Interviewer: A largely greasy surface with exposed backbone and charged side chains nearby poses a chemical problem: how does a binder cover it while giving the polar groups partners? Our target is an RNA-binding S4 domain-containing protein from an Erysipelotrichia bacterium, and our binder is a nanobody, numbered sequentially rather than by an antibody scheme.

The target sequence: MIVKINTEYIELQQFLKLTDWISSGGEAKIAVKKLKIKIDGAEENRRGRKIYPGSIVEIENKKYEVK

The starting nanobody: QVQLQESGGGVVGPGGSLRLACAFSGRGASSLNMAWFRQTPGEERDFVAAINPSGLFSSYGDFVEGRFTITRDNAKNTVNLQMNFLKPEDTADYYCAAGPLVSRVSNVDYWGQGTQVTVSS

The predicted pose of the binder on its target:
């Protein structure tokens, strides 16, 4: 899937809401520890992680390209 | 309650373009995620695109292949889907969707009634 952003970056918690992995920001702290998340091949567990255009985000079995 | 009304569907040749519009109204609608889905007879609704309340973040299903663009104008209470390079397989009913979660059919809180897009050879 493709995620397009009109900002310099998107935070992981905003990304999780956009892609239906969480329903609110309040869930993000637990979700980043529970979900298998990789950004550009590296495991990530910080809800405030900044994701820039060009990154590949992998959540469980789903792959996203940020543009 | 949130209300959604689609428009802009029609008949177009392959390679053509259409612009769908969704007028949204109701308490809190400007704070919801919005999305487009499509459906062919006998099949489940397929995710097309979603956009967040500010309009700054959007996502697209794999079959879109860069051909569609979702945009949102909260001043006009509209969500648009610009569809370019249309193919016969894009023929479907297109539905506007809204809610806190909109990337999966089961999570959608509000649906419009749909607008038909037909791409004929």
């Amino acid at each position: 899937m493709i995620v397009k952003i009109n900002t310099e970056y998107i935070e992981l918690q905003q990304f999780l809401k956009l892609t239906d992995w969480i329903s609110s920001g309040g869930e993000a702290k637990i979700a980043v520890k529970k979900l298998k998340i990789k950004i550009d091949g590296a495991e990530e567990n910080r809800r405030g992680r900044k994701i820039y255009p060009g990154s590949i985000v992998e959540i469980e079995n789903k792959k996203y390209e940020v543009k | 309650q949130v209300q959604l009304q689609e428009s802009g569907g029609g008949v177009v040749g392959p390679g053509g373009s259409l612009r769908l519009a969704c007028a949204f109204s109701g308490r809190g609608a400007s704070s919801l995620n919005m999305a487009w889905f499509r459906q062919t007879p006998g099949e489940e609704r397929d995710f097309v695109a979603a956009i967040n309340p500010s309009g700054l973040f959007s996502s697209y299903g794999d079959f879109v292949e860069g051909r569609f663009t979702i945009t949102r104008d909260n001043a006009k209470n509209t969500v648009n889907l610009q569809m370019n390079f249309l193919k016969p397989e894009d023929t479907a009913d297109y539905y506007c969707a809204a809610g806190p979660l909109v990337s999966r059919v089961s999570n959608v809180d509000y649906w419009g009634q749909g607008t038909q897009v037909t791409v004929s050879s």

Designer: All the structures and outcomes here are computed, not measured. Initially, the binder's CDR2 loop and adjoining framework run along the target's first strand, while CDR3 gathers around the target's Asp20.

Interviewer: The first candidate pairs F57L with S103R. The binder's Phe57, in CDR2, rests against target Ile5, Thr7, Ile10, Gln14 and Leu18. Its Ser103, in CDR3, hydrogen-bonds to target Asp20 and the Leu18 backbone. Would this hurt the binder's grip?

Designer: Yes, predicted binding weakens sharply, and no reliable pose emerges. Either the lost ring or the long, charged arginine could be responsible.

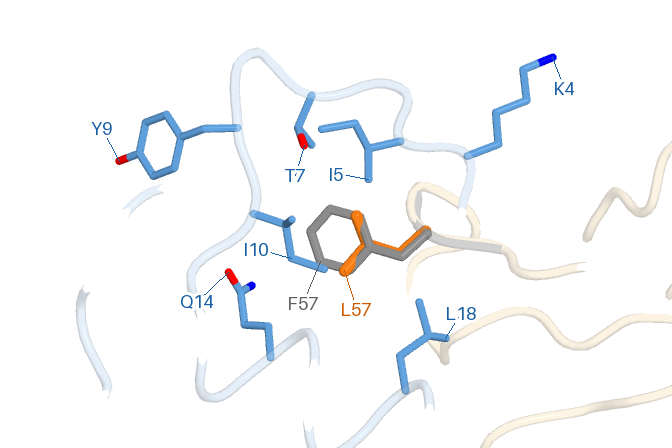
F57L near target Ile5, Ile10 and Leu18, with the old side chain gray, the new one orange and target residues blue. These views use one predicted model apiece and draw its polar contacts as dashes; a bond that most other predictions lack is treated as absent in the text.

Interviewer: Asn107 in CDR3 hydrogen-bonds to the target's Asp20. If the binder carried N107G, would binding get stronger?

Designer: No, it is predicted to weaken, and the pose becomes uncertain. Glycine removes the amide and may also loosen the loop.

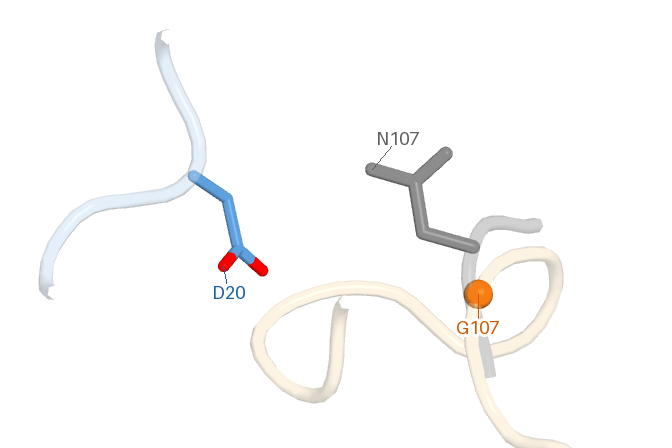
N107G beside target Asp20.

Interviewer: The binder's Arg104 bonds through its backbone to target Asp20, and its charge lies near target Lys62. Is R104N likely to reinforce the interaction?

Designer: No, the prediction leaves it about as is. The backbone bond survives and the like-charge pairing goes, but Asn107 lets go of Asp20. Those effects may cancel. The starting design remains the current lead.

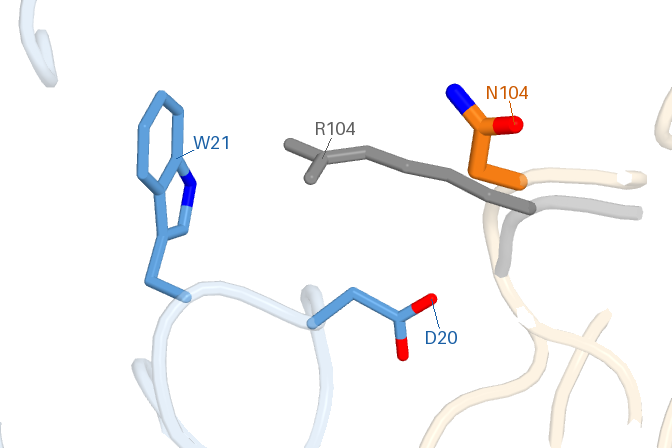
R104N with target Asp20 and Trp21.

Interviewer: F57V replaces the ring lying over target Ile5, Ile10 and Leu18, and N107H replaces an amide bonded to Asp20. Can this candidate out-bind the current lead?

Designer: No, it is expected to fall short. With no dependable pose, I can't divide the blame between the two sites.

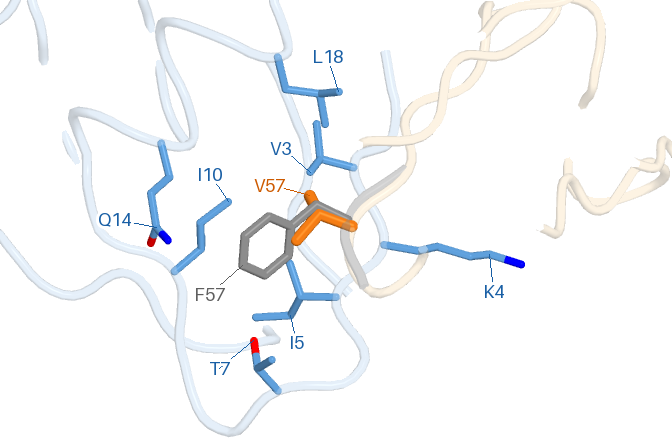
F57V near target Ile5, Ile10 and Leu18.

Interviewer: Val102 in CDR3 bonds to target Asp20 through its backbone. Would the binder do better or worse after V102I?

Designer: Worse, by the prediction. Ile102 keeps that bond, but Ser103 loses its bond to the Leu18 backbone, and Arg104 and Asn107 lose theirs to Asp20. One extra carbon seems enough to shift the loop.

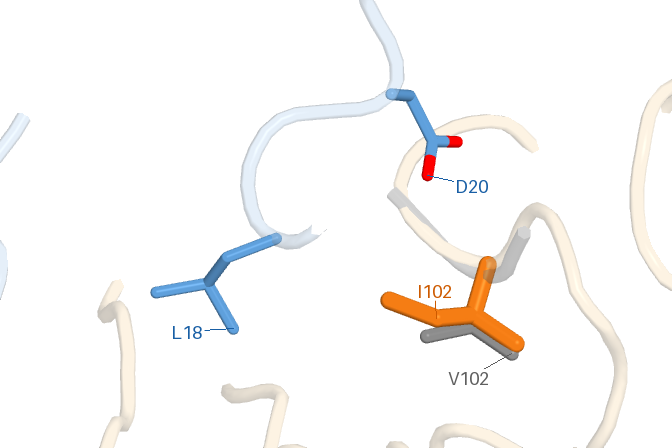
V102I with target Leu18 and Asp20.

Interviewer: The binder's Pro100 grazes target Ser23, and Ser103 bonds to Leu18 and Asp20. Before I order P100L with S103Y, does the pair hurt binding?

Designer: Yes, predicted binding suffers badly, with no convincing placement. Losing proline's rigidity or adding a bulky ring might distort CDR3.

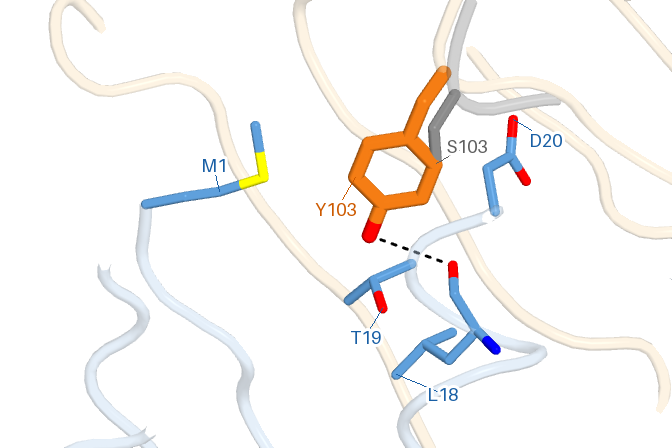
S103Y near target Leu18, Thr19 and Asp20.

Interviewer: Take F57I alone, at the ring reaching from target Ile5 and Thr7 across to Leu18. Would it hurt the grip?

Designer: Yes, modelled binding weakens. Isoleucine still meets Ile10, Gln14 and Leu18, but no longer Ile5 or Thr7. Being greasy is apparently insufficient: the broad ring bridges strand and helix, and the smaller branched chain doesn't.

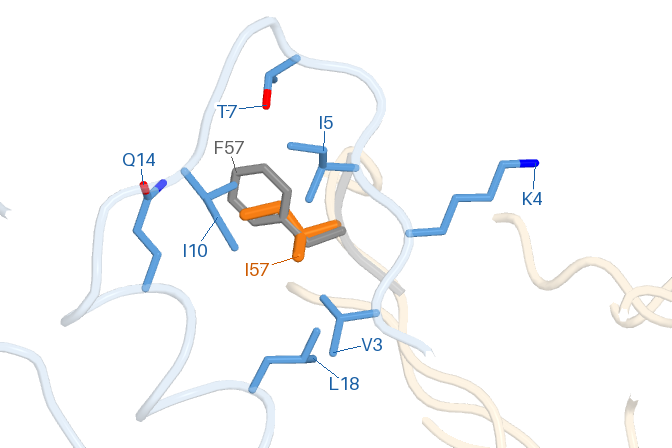
F57I among target Ile5, Thr7, Ile10, Gln14 and Leu18.

Interviewer: Ser58 in CDR2 pairs backbone to backbone with target Lys4, while Ser103 holds Leu18 and Asp20. With S58Y and S103T, would binding get stronger?

Designer: No, it is expected to weaken greatly, and the complex is unresolved. Tyrosine could crowd the strand pairing, or threonine's branch could disturb CDR3.

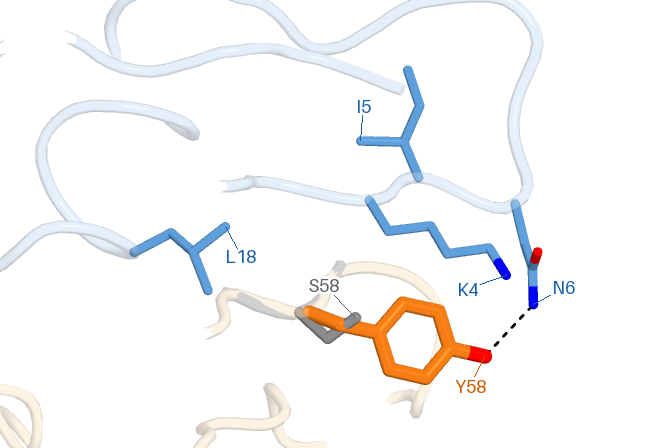
S58Y near target Lys4, Ile5 and Asn6.

Interviewer: Leu101 in CDR3 leans on target Asp20 and Ser23, close to Ser103's bonds with Leu18 and Asp20. Are L101T and S103L likely to reinforce the interaction?

Designer: No, the prediction has it undermined. Thr101 keeps the same neighbours. Leu103 touches Met1, Thr19 and Asp20 and keeps its backbone bond, and binder Ser59 settles against Met1. But the Leu18 bond goes, as do those from Arg104 and Asn107 to Asp20. The added surface probably fails to repay the lost hydrogen bonds.

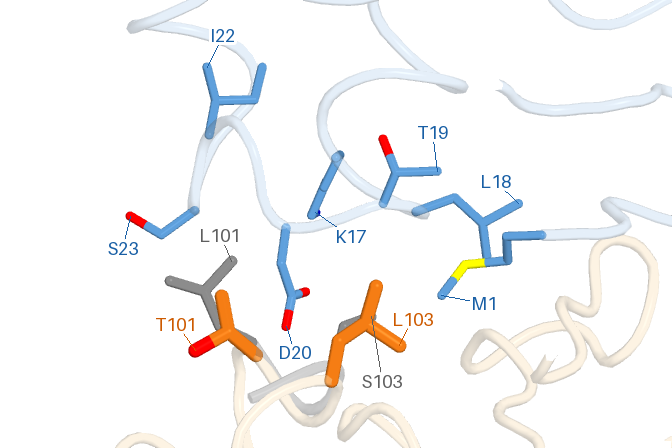
S103L and L101T around target Thr19, Asp20 and Ser23.

Interviewer: Now F57L with N107Q, changing the ring over target Ile10 and Leu18 and the amide bonded to Asp20. Can that beat the current lead?

Designer: No, it falls far short in the prediction and has no trustworthy pose. Both substitutions look conservative, but leucine isn't flat, and glutamine's extra length may misplace the amide.

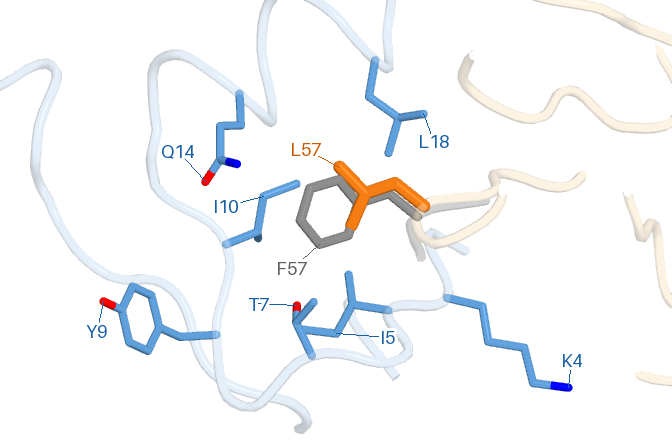
F57L near target Thr7, Ile10 and Gln14.

Interviewer: Asn33 in CDR1 brushes target Lys17, and Leu101 lies against Asp20 and Ser23. Better or worse after N33R and L101F?

Designer: Much worse, apparently, with no settled arrangement predicted. Arginine would bring positive charge toward a lysine, and phenylalanine a large greasy ring to a polar loop. Either might cost.

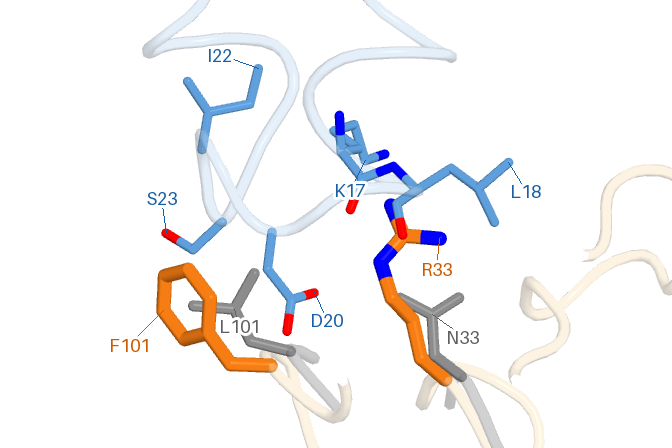
L101F and N33R with target Lys17, Asp20 and Ser23.

Interviewer: Phe57 covers the target's hydrophobic patch, and Ser58 pairs with its Lys4. Before F57G and S58D go on the order sheet, do they hurt?

Designer: Yes, severely, according to a prediction that can't place the binder firmly. Glycine leaves nothing to cover the patch, and aspartate generally favors strands poorly.

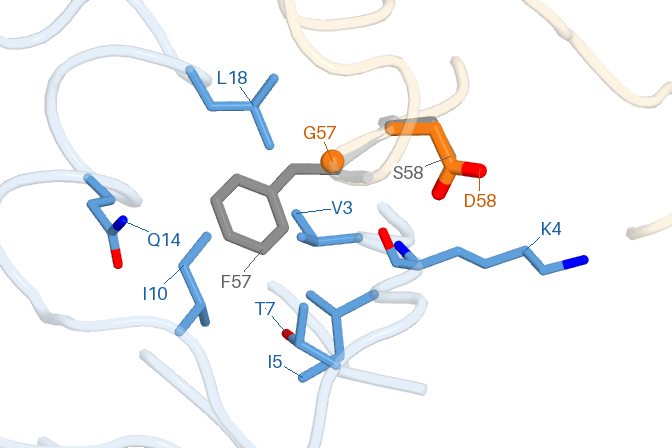
F57G and S58D laid onto the earlier design's pose, near target Lys4, Ile5 and Leu18.

Interviewer: Gly55 in CDR2 skims target Asn6, and Leu101 contacts Asp20 and Ser23. Would G55Y with L101Y hurt the grip?

Designer: Yes, expected binding drops steeply, and the pose is unreliable. The CDR2 turn may need glycine's flexibility, or there may be too little room for either ring.

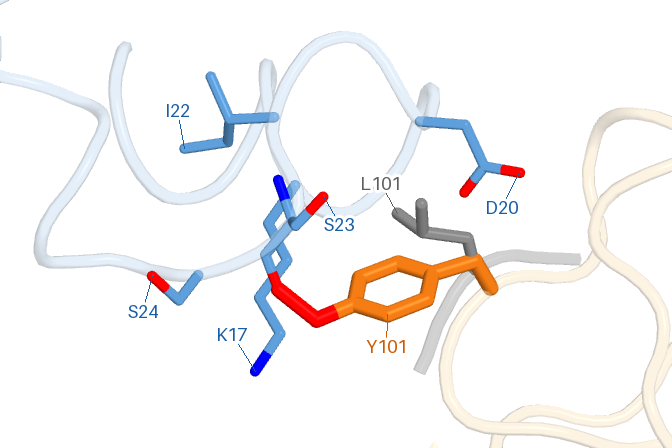
L101Y near target Asp20, Ile22 and Ser23.

Interviewer: Asn52 in CDR2 lightly touches target Leu18, which Phe57 also covers. If the binder carried N52K and F57Q, would binding strengthen?

Designer: No, it is predicted to be far weaker, without a credible complex. Both would put polar ends near a hydrophobic surface, where shedding water is probably costly.

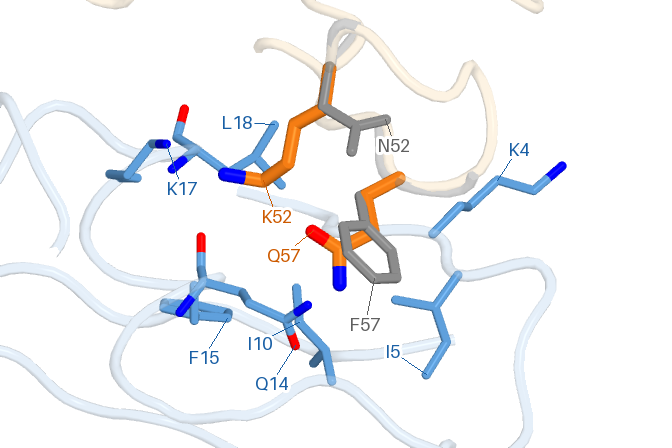
F57Q and N52K laid onto the earlier design's pose, near target Ile10, Lys17 and Leu18.

Interviewer: Ser103 bonds to target Asp20 and the Leu18 backbone, while Val108 in CDR3 has no steady target contact. Are S103Q and V108A likely to reinforce the interaction?

Designer: Yes, the prediction has it reinforced, so this becomes the current lead. Gln103 keeps both bonds and also rests against Thr19, although Arg104 loses its backbone bond to Asp20. Glutamine plausibly adds surface while still satisfying the Leu18 backbone. Ala108 stays clear of the target but could affect loop shape, so neither gets sole credit.

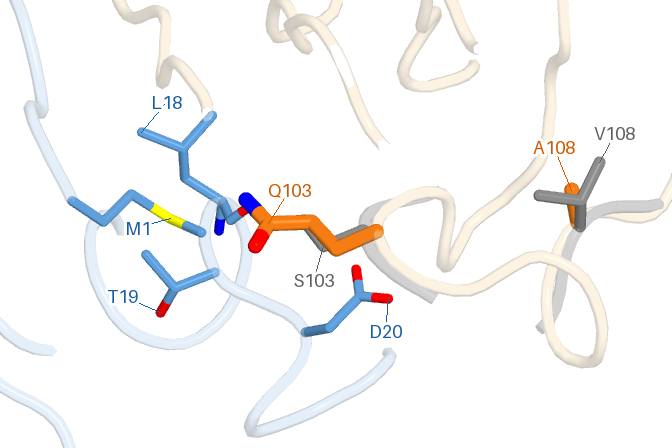
S103Q and V108A, with target Leu18, Thr19 and Asp20.

Interviewer: Ser59 in CDR2 makes only glancing contact with target Met1, Ile2 and Val3. Can adding S59T out-bind the current lead?

Designer: Yes, it is predicted to, and it is carried forward. Thr59 nestles against target Leu18. Its added methyl probably extends the hydrophobic contact Phe57 makes there, and threonine suits a strand.

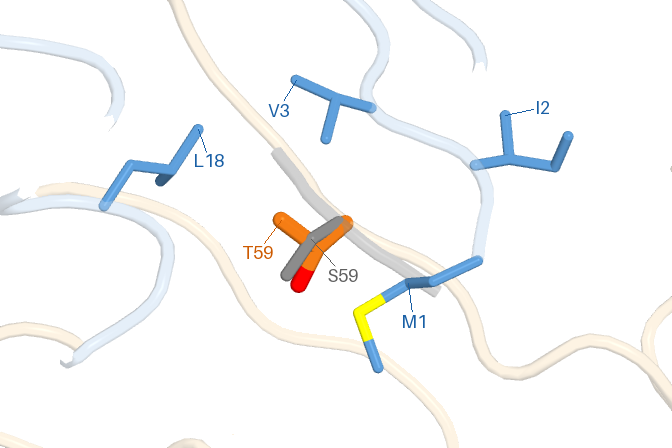
S59T with target Met1, Ile2, Val3 and Leu18.

Interviewer: Phe57 still spans target Ile5 to Leu18, and Leu101 still meets Asp20 and Ser23. Better or worse after F57Y and L101T?

Designer: Far worse, as modelled. Both new residues keep the old neighbours, and Asn107 loses its Asp20 bond. Burying tyrosine's hydroxyl might be costly, but L101T also appeared in an earlier weaker candidate. The contacts don't explain so large a drop.

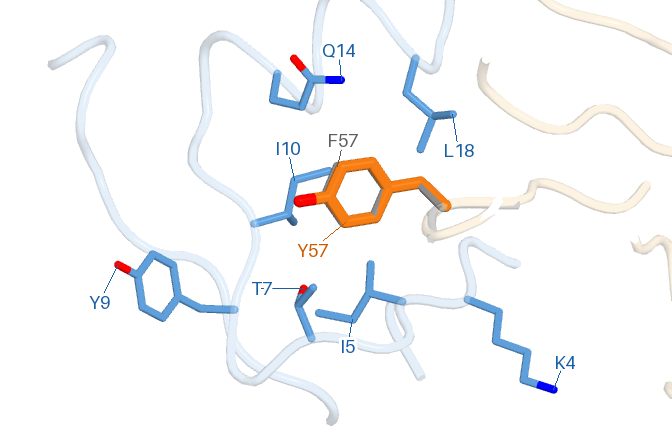
F57Y among target Ile5, Thr7, Ile10, Gln14 and Leu18.

Interviewer: Leu101 sits against target Asp20 and Ser23, and Arg104 now only grazes Asp20. Before I order L101N with R104T, do they hurt binding?

Designer: No, they are predicted to help, and both join the current lead. Asn101 keeps leucine's neighbours and hydrogen-bonds to Asp20, Ser23 and the Ile22 backbone. An amide of similar size seems to suit this polar loop, making bonds that threonine didn't. Thr104 remains at the margin, though removing the charge could contribute.

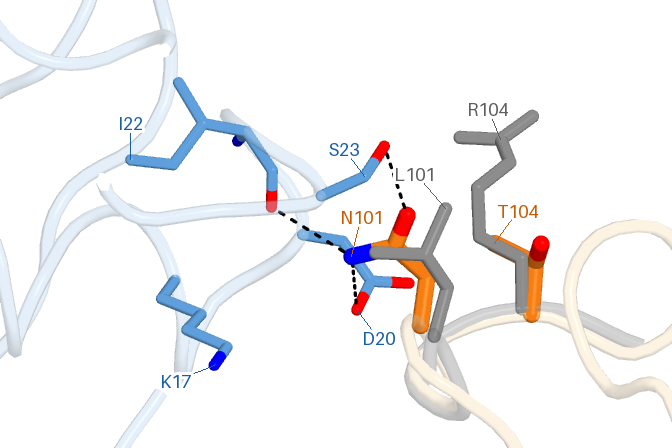
L101N and R104T with target Asp20, Ile22 and Ser23.

Interviewer: Thr59 rests on target Leu18, and Val102's backbone bonds to Asp20. Would T59K with V102P hurt the grip?

Designer: Yes, predicted binding falls heavily, and no firm pose remains. Proline has no backbone NH to donate, and lysine brings charge to a greasy contact. Either could explain it.

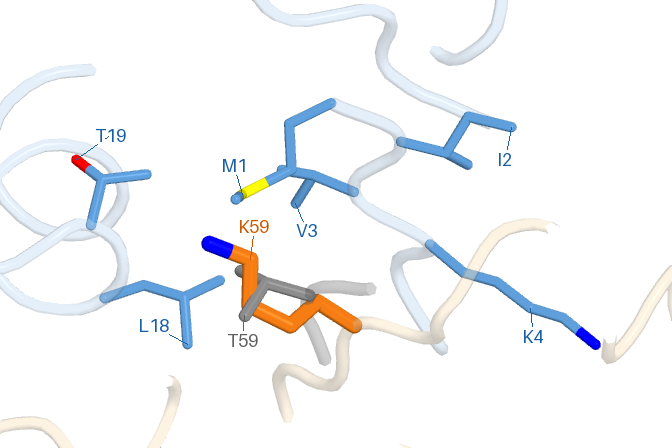
T59K near target Met1, Val3 and Leu18.

Interviewer: Which design comes out best overall?

Designer: The one carrying S59T, L101N, S103Q, R104T and V108A. It is predicted to bind far better than the start, with a confidently modelled interface.

Its sequence: QVQLQESGGGVVGPGGSLRLACAFSGRGASSLNMAWFRQTPGEERDFVAAINPSGLFSTYGDFVEGRFTITRDNAKNTVNLQMNFLKPEDTADYYCAAGPNVQTVSNADYWGQGTQVTVSS

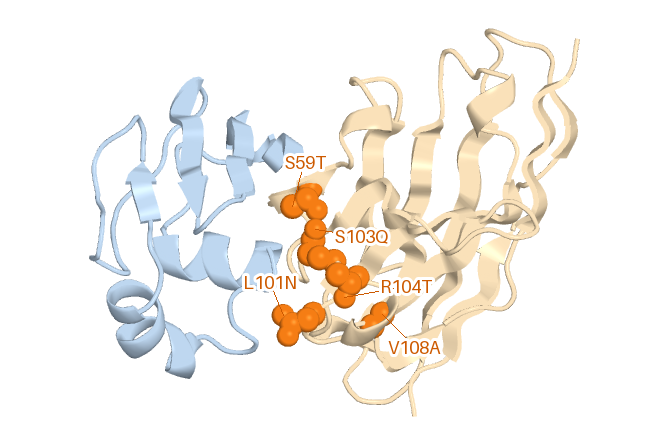
The whole final complex, with the target pale blue, the binder pale orange and side chains that differ from the start as orange spheres.

Interviewer: So what does this target want from a binder?

Designer: The predictions favor backbone pairing along its first strand: binder Leu56, Ser58 and Tyr60 meet target Asn6, Lys4 and Ile2, while framework Phe47 and Asp62 hold Met1. Beside that, they favor phenylalanine at binder position 57, bridging strand and helix, and threonine at 59 against Leu18.

Around the target's Asp20, they favor hydrogen-bonding amides: Asn101, Gln103 and Asn107, with Val102 supplying a backbone bond. Binder position 104 appears to manage without arginine.

They disfavor a smaller side chain at 57, isoleucine at 102 and glycine at 107. Rings at 101 or 103, and new charges beside the hydrophobic patch, also look worth avoiding, though that evidence comes only from paired substitutions.